User: The target is a CFEM domain-containing protein, possibly just one domain of it: MKLTTLLAVTLATLAASQTINDVPKCAIPCLDDAIKSKTSCDVKDYKCVCKKENFRKVQGAATACVVQKCGSDVALQQVLPATRKLCAAQ

The starting design is a 94-residue minibinder: SEDDFDDYFQKKTIKVYEKIKNKKNAKKKLKKFIKENGLEDLGLDESKSFENFFFDFMEKKFDKFFDEIDEQGEVSEEIEKEAEDFFEKLEKFV

The predicted pose of the binder on its target:
């Protein structure tokens, strides 16, 4: 029972970490800056960030930076899908 | 849904940017589009580069669309058509 519980908690933590790692690293500073400027969420509090009202503000504010830092192809093909996957996991 | 509209708007914004970013006089044409469509009151900073000016404009338009969605309580067919028409006009004008 305790060993299975510890394993389950560890797996859940790894899954959340792997989901943010799917977001291209070039976009991370853009998202962090947008979270700080547009929400009252802690930068790594993705449950807070992924609430619809907060996510709209973050996404709108981050797009210019993401296009500048990652390019439009990476933004379209990787950043947008990865951020939606991240929020679906919350 | 609101999530589908958000996704549509962000994808379309980036795709339209890619089509217009290298057009001759893109910033001047965008300023003219904003004026001719009565959007001067968005409080845009015209001293920005075209890229920053464009995305600032689109962020403010996104907020305006969501103000309408929040007021209506849904993404109506009317709002979807307004967004489609907006992007078509913008891409065509610039």
């Amino acid at each position: 029972m305790k060993l299975t519980t510890l394993l389950a908690v560890t797996l859940a933590t790894l899954a959340a970490s792997q989901t943010i790692n799917d977001v291209p690293k070039c976009a991370i500073p853009c998202l962090d800056d947008a979270i700080k400027s547009k929400t009252s969420c802690d930068v790594k509090d993705y449950k807070c960030v992924c609430k619809k009202e907060n996510f709209r503000k973050v996404q709108g504010a981050a797009t210019a930076c993401v296009v500048q830092k990652c390019g439009s192809d990476v933004a379209l093909q990787q950043v947008l899908p990865a951020t939606r996957k991240l929020c679906a996991a919350q | 849904s609101e999530d589908d509209f958000d996704d549509y708007f962000q994808k379309k914004t980036i795709k339209v940017y890619e089509k217009i970013k290298n057009k001759k006089n893109a910033k001047k044409k965008l300023k003219k589009f904003i004026k001719e469509n009565g959007l001067e009151d968005l409080g845009l900073d015209e001293s920005k580069s075209f890229e920053n000016f464009f995305f600032d404009f689109m962020e403010k338009k996104f907020d305006k669309f969501f103000d309408e969605i929040d007021e209506q309580g849904e993404v109506s067919e009317e709002i979807e058509k307004e967004a489609e028409d907006f992007f078509e006009k913008l891409e065509k004008f610039v």

Where do they meet?

Expert: All structures and binding changes here are computed, not measured. Binder helices 1 and 3 lie across a helical face of the target. Binder Ile14 and Phe55 cover a patch formed by target Thr63, Ala64, Val67 and Leu76. Around it, binder Asp7, Glu59 and Asp70 form salt bridges with target Arg84, Lys38 and Arg56, respectively. Each round mutates the best design so far, the parent.

User: What would you expect Y17M with F62Q to do to binding?

Expert: Probably nothing, so the parent stays. Binder Tyr17 leans on target Val67, and binder Phe62 on target Arg56. Methionine finds no lasting partner and glutamine only grazes target Gly60, suggesting neither ring is essential.

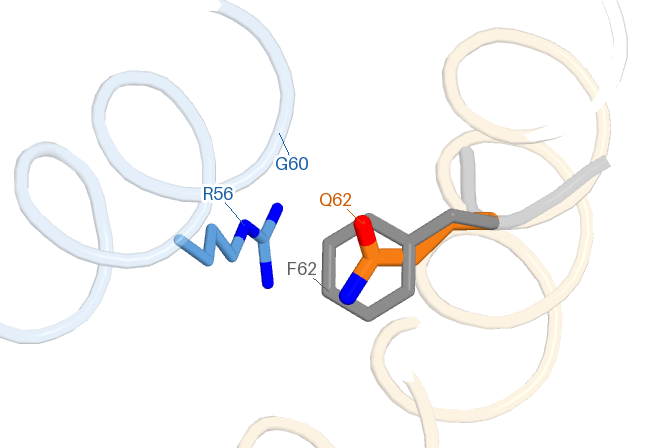
F62Q near target Arg56 and Gly60, with the old side chain gray, the new one orange and target residues blue. Only one of the repeated predictions is pictured each time, with dashes for its possible hydrogen bonds; the text goes by what most predictions agree on, which may be fewer bonds.

User: In which direction do K11Q and E59F push predicted binding?

Expert: Nowhere, by prediction, and neither is kept. Binder Gln11 still touches target Leu76. The phenylalanine gives up the salt bridge to target Lys38 but lies against target Gln59, Gly60 and Thr63, which may compensate.

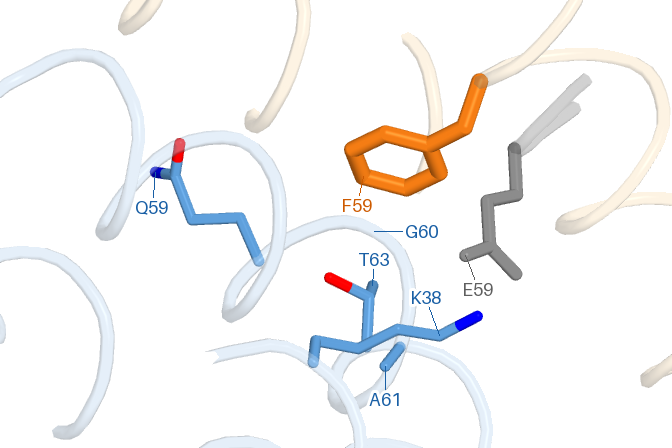
E59F with target Lys38, Gln59, Gly60 and Thr63.

User: Is K11L with E59S predicted to bind more weakly than the parent, or more strongly?

Expert: Its predicted binding is much weaker, so both are dropped. Binder Leu11 still meets target Leu76, but the serine loses target Lys38 and Ala61, retaining only Gly60. It may be too small to make up for the salt bridge, though the leucine could share the blame.

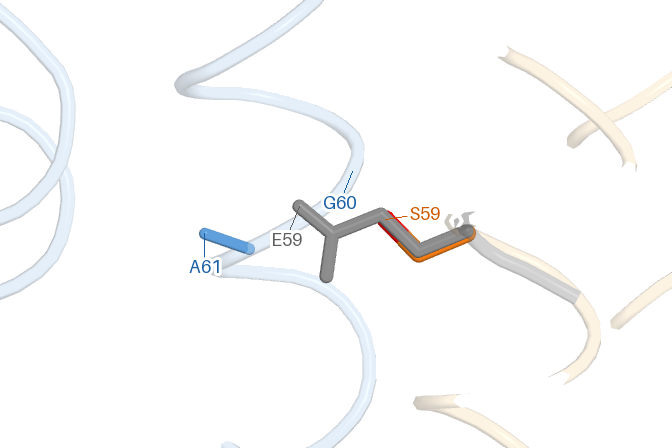
E59S near target Gly60 and Ala61, with the old binder overlaid on the new pose.

User: Might D7E with F55H be expected to bind more poorly?

Expert: Yes, poorer binding is expected, and the parent stands. Binder Glu7 preserves the salt bridge to target Arg84. Binder Phe55 spans target Thr63, Ala64 and Val67, whereas the smaller, more polar histidine reaches only Ala64, a plausible source of the loss.

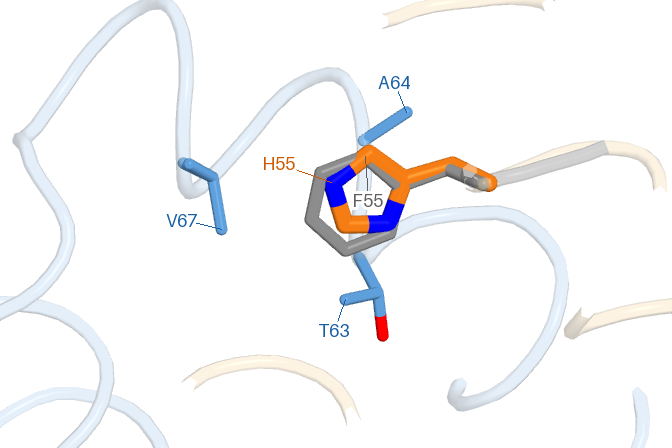
F55H with target Thr63, Ala64 and Val67.

User: Is the K11R version predicted to be a better binder than the parent?

Expert: Yes, it is predicted to be better, and it becomes the parent. Like lysine, arginine rests against target Leu76, but its guanidinium group also hydrogen-bonds to that residue's backbone, which probably explains the gain.

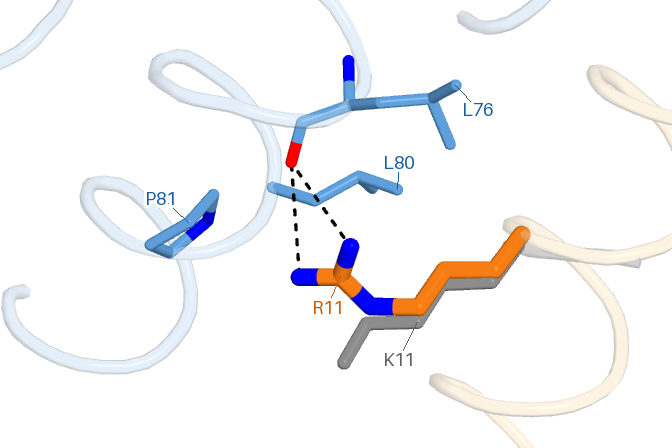
K11R with target Leu76, Leu80 and Pro81.

User: What would you expect N52T with F55L to do to binding strength?

Expert: They are expected to weaken it greatly, so neither stays. Binder Asn52 hydrogen-bonds to target Gln68, which threonine hardly reaches. The leucine holds target Ala64 but loses Thr63 and Val67, covering less of the patch. This round alone cannot separate the two effects.

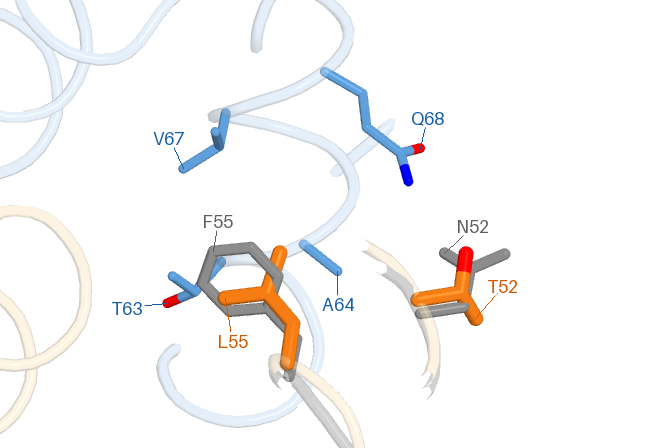
F55L and N52T with target Thr63, Ala64, Val67 and Gln68.

User: Which way do I14V and F66I move binding?

Expert: It is predicted to stay put, so the parent does too. The shorter binder Val14 loses target Thr63 but keeps Val67, Ser72 and Leu76. Binder Ile66 lies against target Arg56 as the phenylalanine does, so both smaller hydrophobic residues seem adequate.

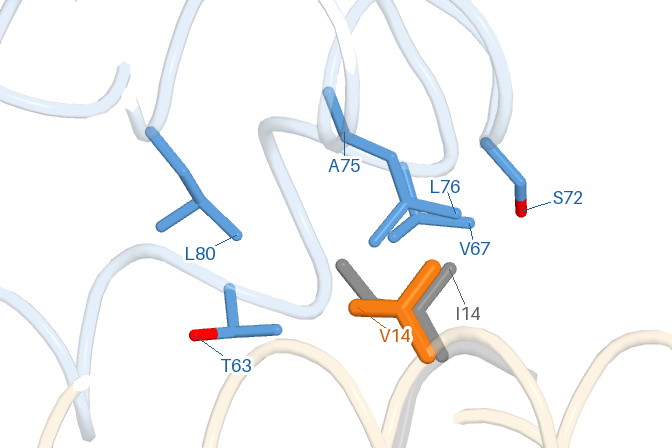
I14V with target Thr63, Val67, Ser72 and Leu76.

User: With I14M, is predicted binding weaker or stronger?

Expert: Weaker, by prediction, and the mutation is discarded. Methionine keeps target Val67 and Leu76 but loses Thr63 and Ser72. Hydrogen bonds from binder Gln10 and Arg11 also disappear. A flexible, unbranched chain seems to fit here less well than beta-branched isoleucine or valine.

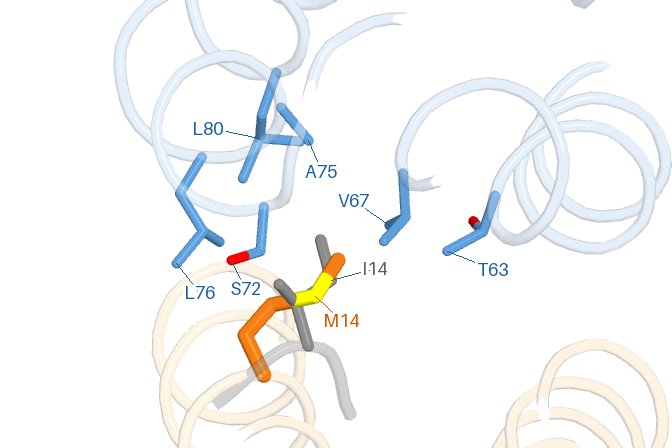
I14M with target Thr63, Val67, Ser72 and Leu76.

User: Might N52T alone be expected to bind more poorly?

Expert: No, predicted binding is similar, and the parent remains. The hydrogen bond to target Gln68 goes, as does binder Glu51's contact with it, at no evident cost. That points to F55L, alone or in combination, as the cause of the earlier pair's large loss.

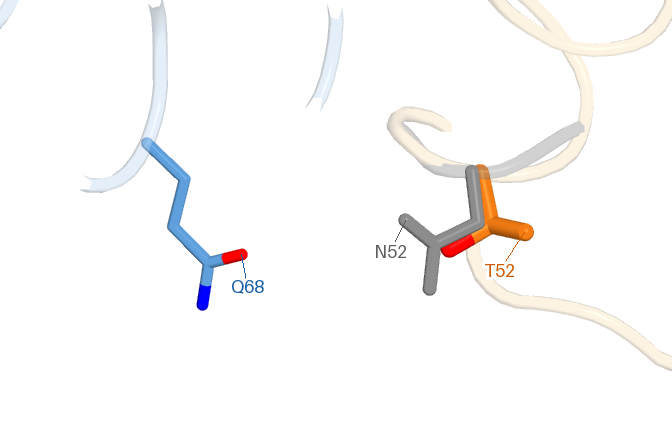
N52T beside target Gln68.

User: Is D7E with I14H predicted to be better than the parent?

Expert: No, it is predicted to bind far more poorly and is dropped. Binder position 7 only brushes the target before and after. Of isoleucine's partners, histidine retains only target Leu76, and binder Gln10 and Arg11 lose their hydrogen bonds. A polar ring probably suits this largely nonpolar patch badly.

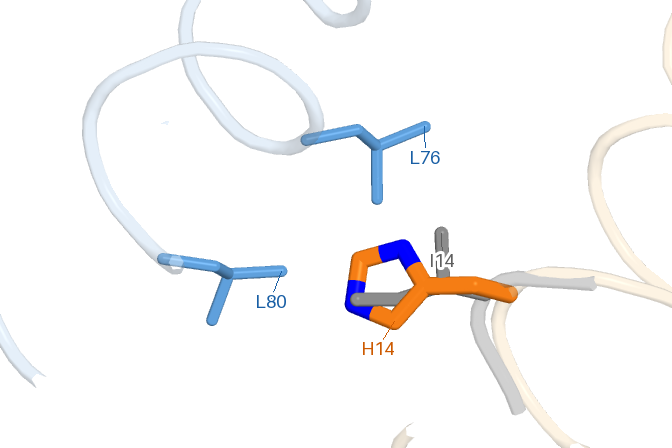
I14H near target Leu76 and Leu80, with the old binder overlaid on the new pose.

User: What do you expect from R11E with N52K?

Expert: Weaker binding is expected, so neither is kept. Binder Glu11 loses the backbone hydrogen bond to target Leu76. It gains a salt bridge to target Arg84, but binder Asp4 loses its own, so that may be merely an exchange. Binder Lys52 scarcely reaches target Gln68.

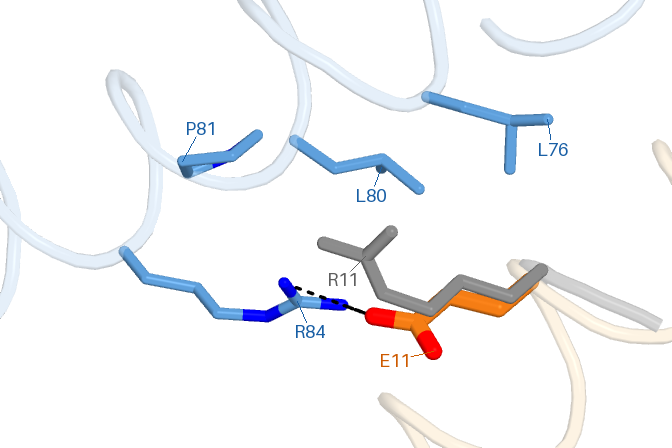
R11E with target Leu76, Leu80 and Arg84.

User: In which direction does R11W push binding?

Expert: Downward, by prediction, so arginine stays. Tryptophan still lies against target Leu76 but makes no hydrogen bond to its backbone. Bulk apparently cannot replace that bond.

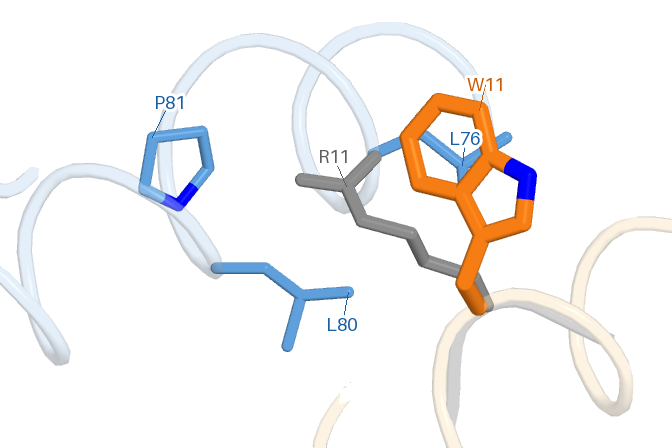
R11W with target Leu76, Leu80 and Pro81.

User: Would Q10K with F66M be expected to bind more weakly or more strongly?

Expert: Computed binding is weaker, and both are dropped. Binder Met66 keeps contact with target Arg56, but binder Lys10 loses the hydrogen bond to target Thr63 and only skims Leu80. Binder Asp4, Asn52 and Asp70 lose polar contacts too. A positive charge may be unwelcome beside the target's leucine.

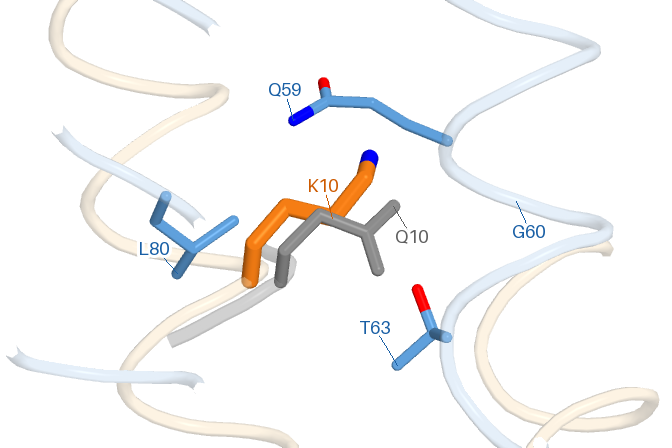
Q10K with target Gln59, Thr63 and Leu80.

User: Might E2D with D6L be expected to bind more poorly?

Expert: No, it is expected to bind better and becomes the parent. Binder Asp2 preserves the glutamate's salt bridge to target Lys52. Where binder Asp6 hardly engages, leucine settles against target Phe55 and Gln59, and binder Gln10 gains a hydrogen bond to the latter's backbone. New hydrophobic contact is the likely benefit, though neither mutation is tested alone.

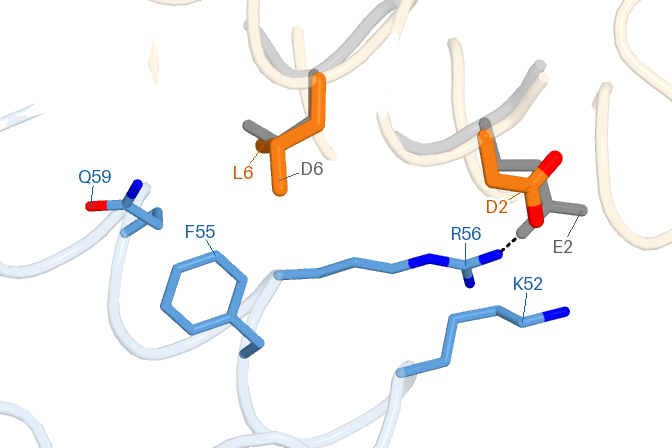
D6L and E2D with target Lys52, Phe55, Arg56 and Gln59.

User: Is Q10I with K23R predicted to be better than the parent?

Expert: Yes, its predicted binding is better, and both carry forward. Binder Ile10 gives up hydrogen bonds to target Gln59 and Thr63 while staying against Leu80. Binder position 23, in a loop, has no lasting target contact either way. A nonpolar neighbor may suit target Leu80, but the contacts alone do not explain the gain.

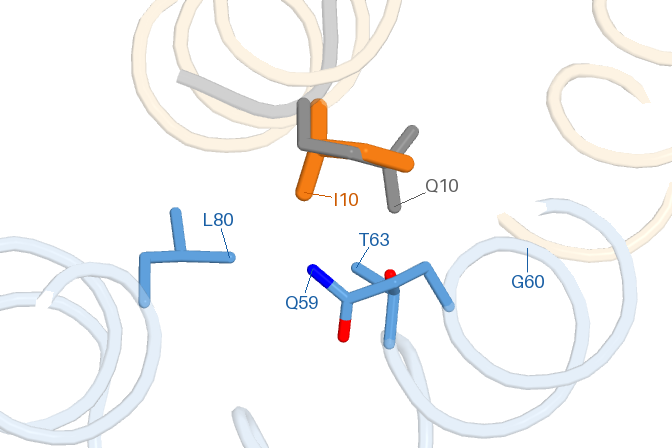
Q10I with target Gln59, Thr63 and Leu80.

User: What would you expect D3R with L6R to do to binding?

Expert: They are predicted to weaken it, so the parent stands. Binder Arg3 comes against target Arg84. Binder Arg6 hydrogen-bonds to target Gln59 but leaves target Phe55, and binder Asp2 loses its salt bridge. Lost hydrophobic contact and added positive charge near target arginines could both hurt.

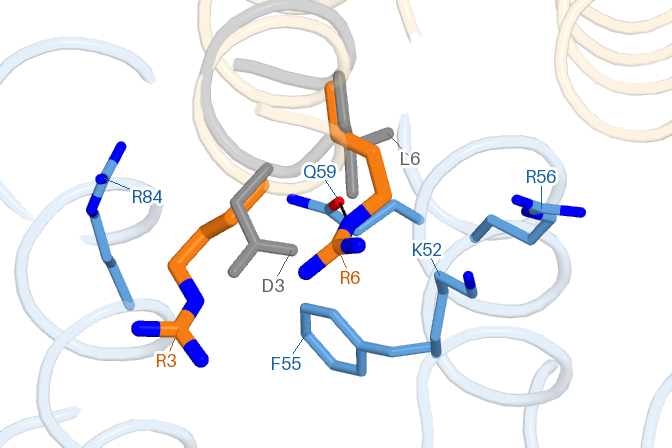
L6R and D3R with target Phe55, Arg56, Gln59 and Arg84.

User: Which way do E51H and D70Q push binding?

Expert: Neither way, by prediction, and they are not kept. Binder His51 adds contact with target Ala64 and Val67, hydrogen-bonding to the alanine's backbone, while binder Asn52 loses its hydrogen bond. Binder Gln70 trades the salt bridge with target Arg56 for a hydrogen bond to target Glu53. Gains and losses may cancel.

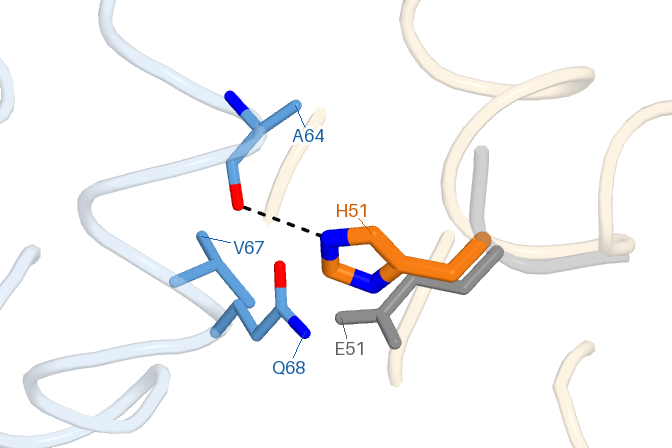
E51H with target Ala64, Val67 and Gln68.

User: With F55L and F62D, is predicted binding weaker or stronger?

Expert: Weaker, as modelled, so both are discarded. Binder Leu55 loses target Thr63, while binder Asp62 loses target Arg56 and only grazes Gly60. Since an earlier variant tolerates losing binder Phe62, the leucine is again suspect, though aspartate may contribute.

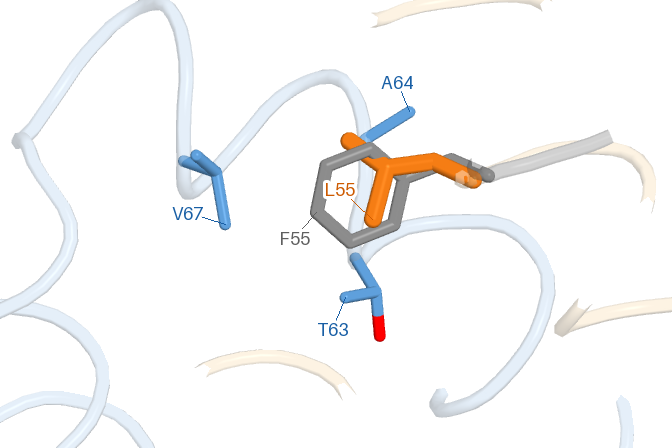
F55L with target Thr63, Ala64 and Val67.

User: Might F55Y be expected to bind more poorly?

Expert: No, similar binding is expected, and the parent stays. Tyrosine covers target Thr63 and Ala64, though not Val67. Binder Glu51 gains a hydrogen bond while binder Asp7 and Glu18 lose polar contacts. Keeping a six-membered aromatic ring appears to be enough.

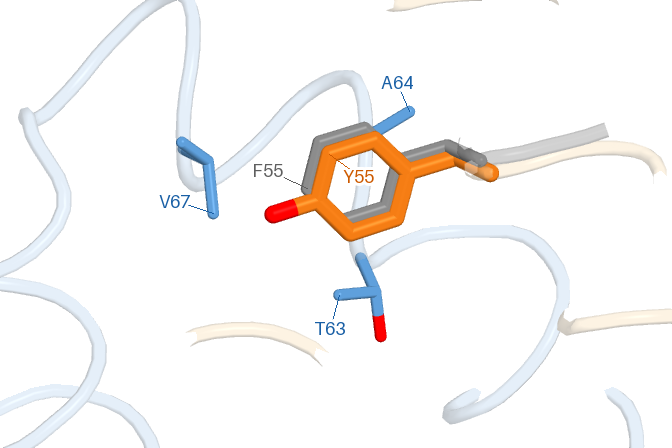
F55Y with target Thr63, Ala64 and Val67.

User: Which design is best overall?

Expert: The one carrying E2D, D6L, Q10I, K11R and K23R, which has a confidently modelled interface and is predicted to bind far better than the start: SDDDFLDYFIRKTIKVYEKIKNRKNAKKKLKKFIKENGLEDLGLDESKSFENFFFDFMEKKFDKFFDEIDEQGEVSEEIEKEAEDFFEKLEKFV

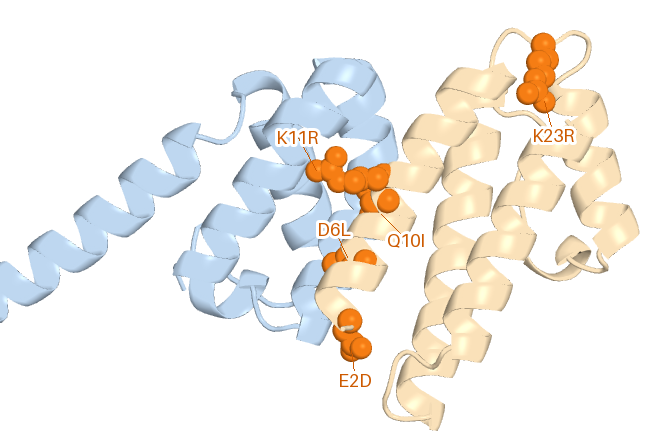
The final complex, with the target pale blue, the binder pale orange and side chains that differ from the start as orange spheres.

User: What does this target want from a binder?

Expert: The predictions favor a well-fitted hydrophobic center, with isoleucine or valine at binder position 14 and phenylalanine or tyrosine at 55, together covering target Thr63, Ala64, Val67 and Leu76. They favor arginine at binder position 11, bonded to the backbone of target Leu76. Binder Leu6 against target Phe55 and binder Ile10 against target Leu80 also look useful, though each arrives with a second mutation.

Around that center, acidic binder residues pair with target Lys38, Lys52, Arg56 and Arg84, while binder positions 17, 51, 52, 62, 66 and 70 tolerate some change. On the binder, the predictions disfavor methionine at 14 and tryptophan at 11. From paired mutations, they also caution against histidine at 14, leucine or histidine at 55, serine at 59, and positive charge at 3, 6 or 10.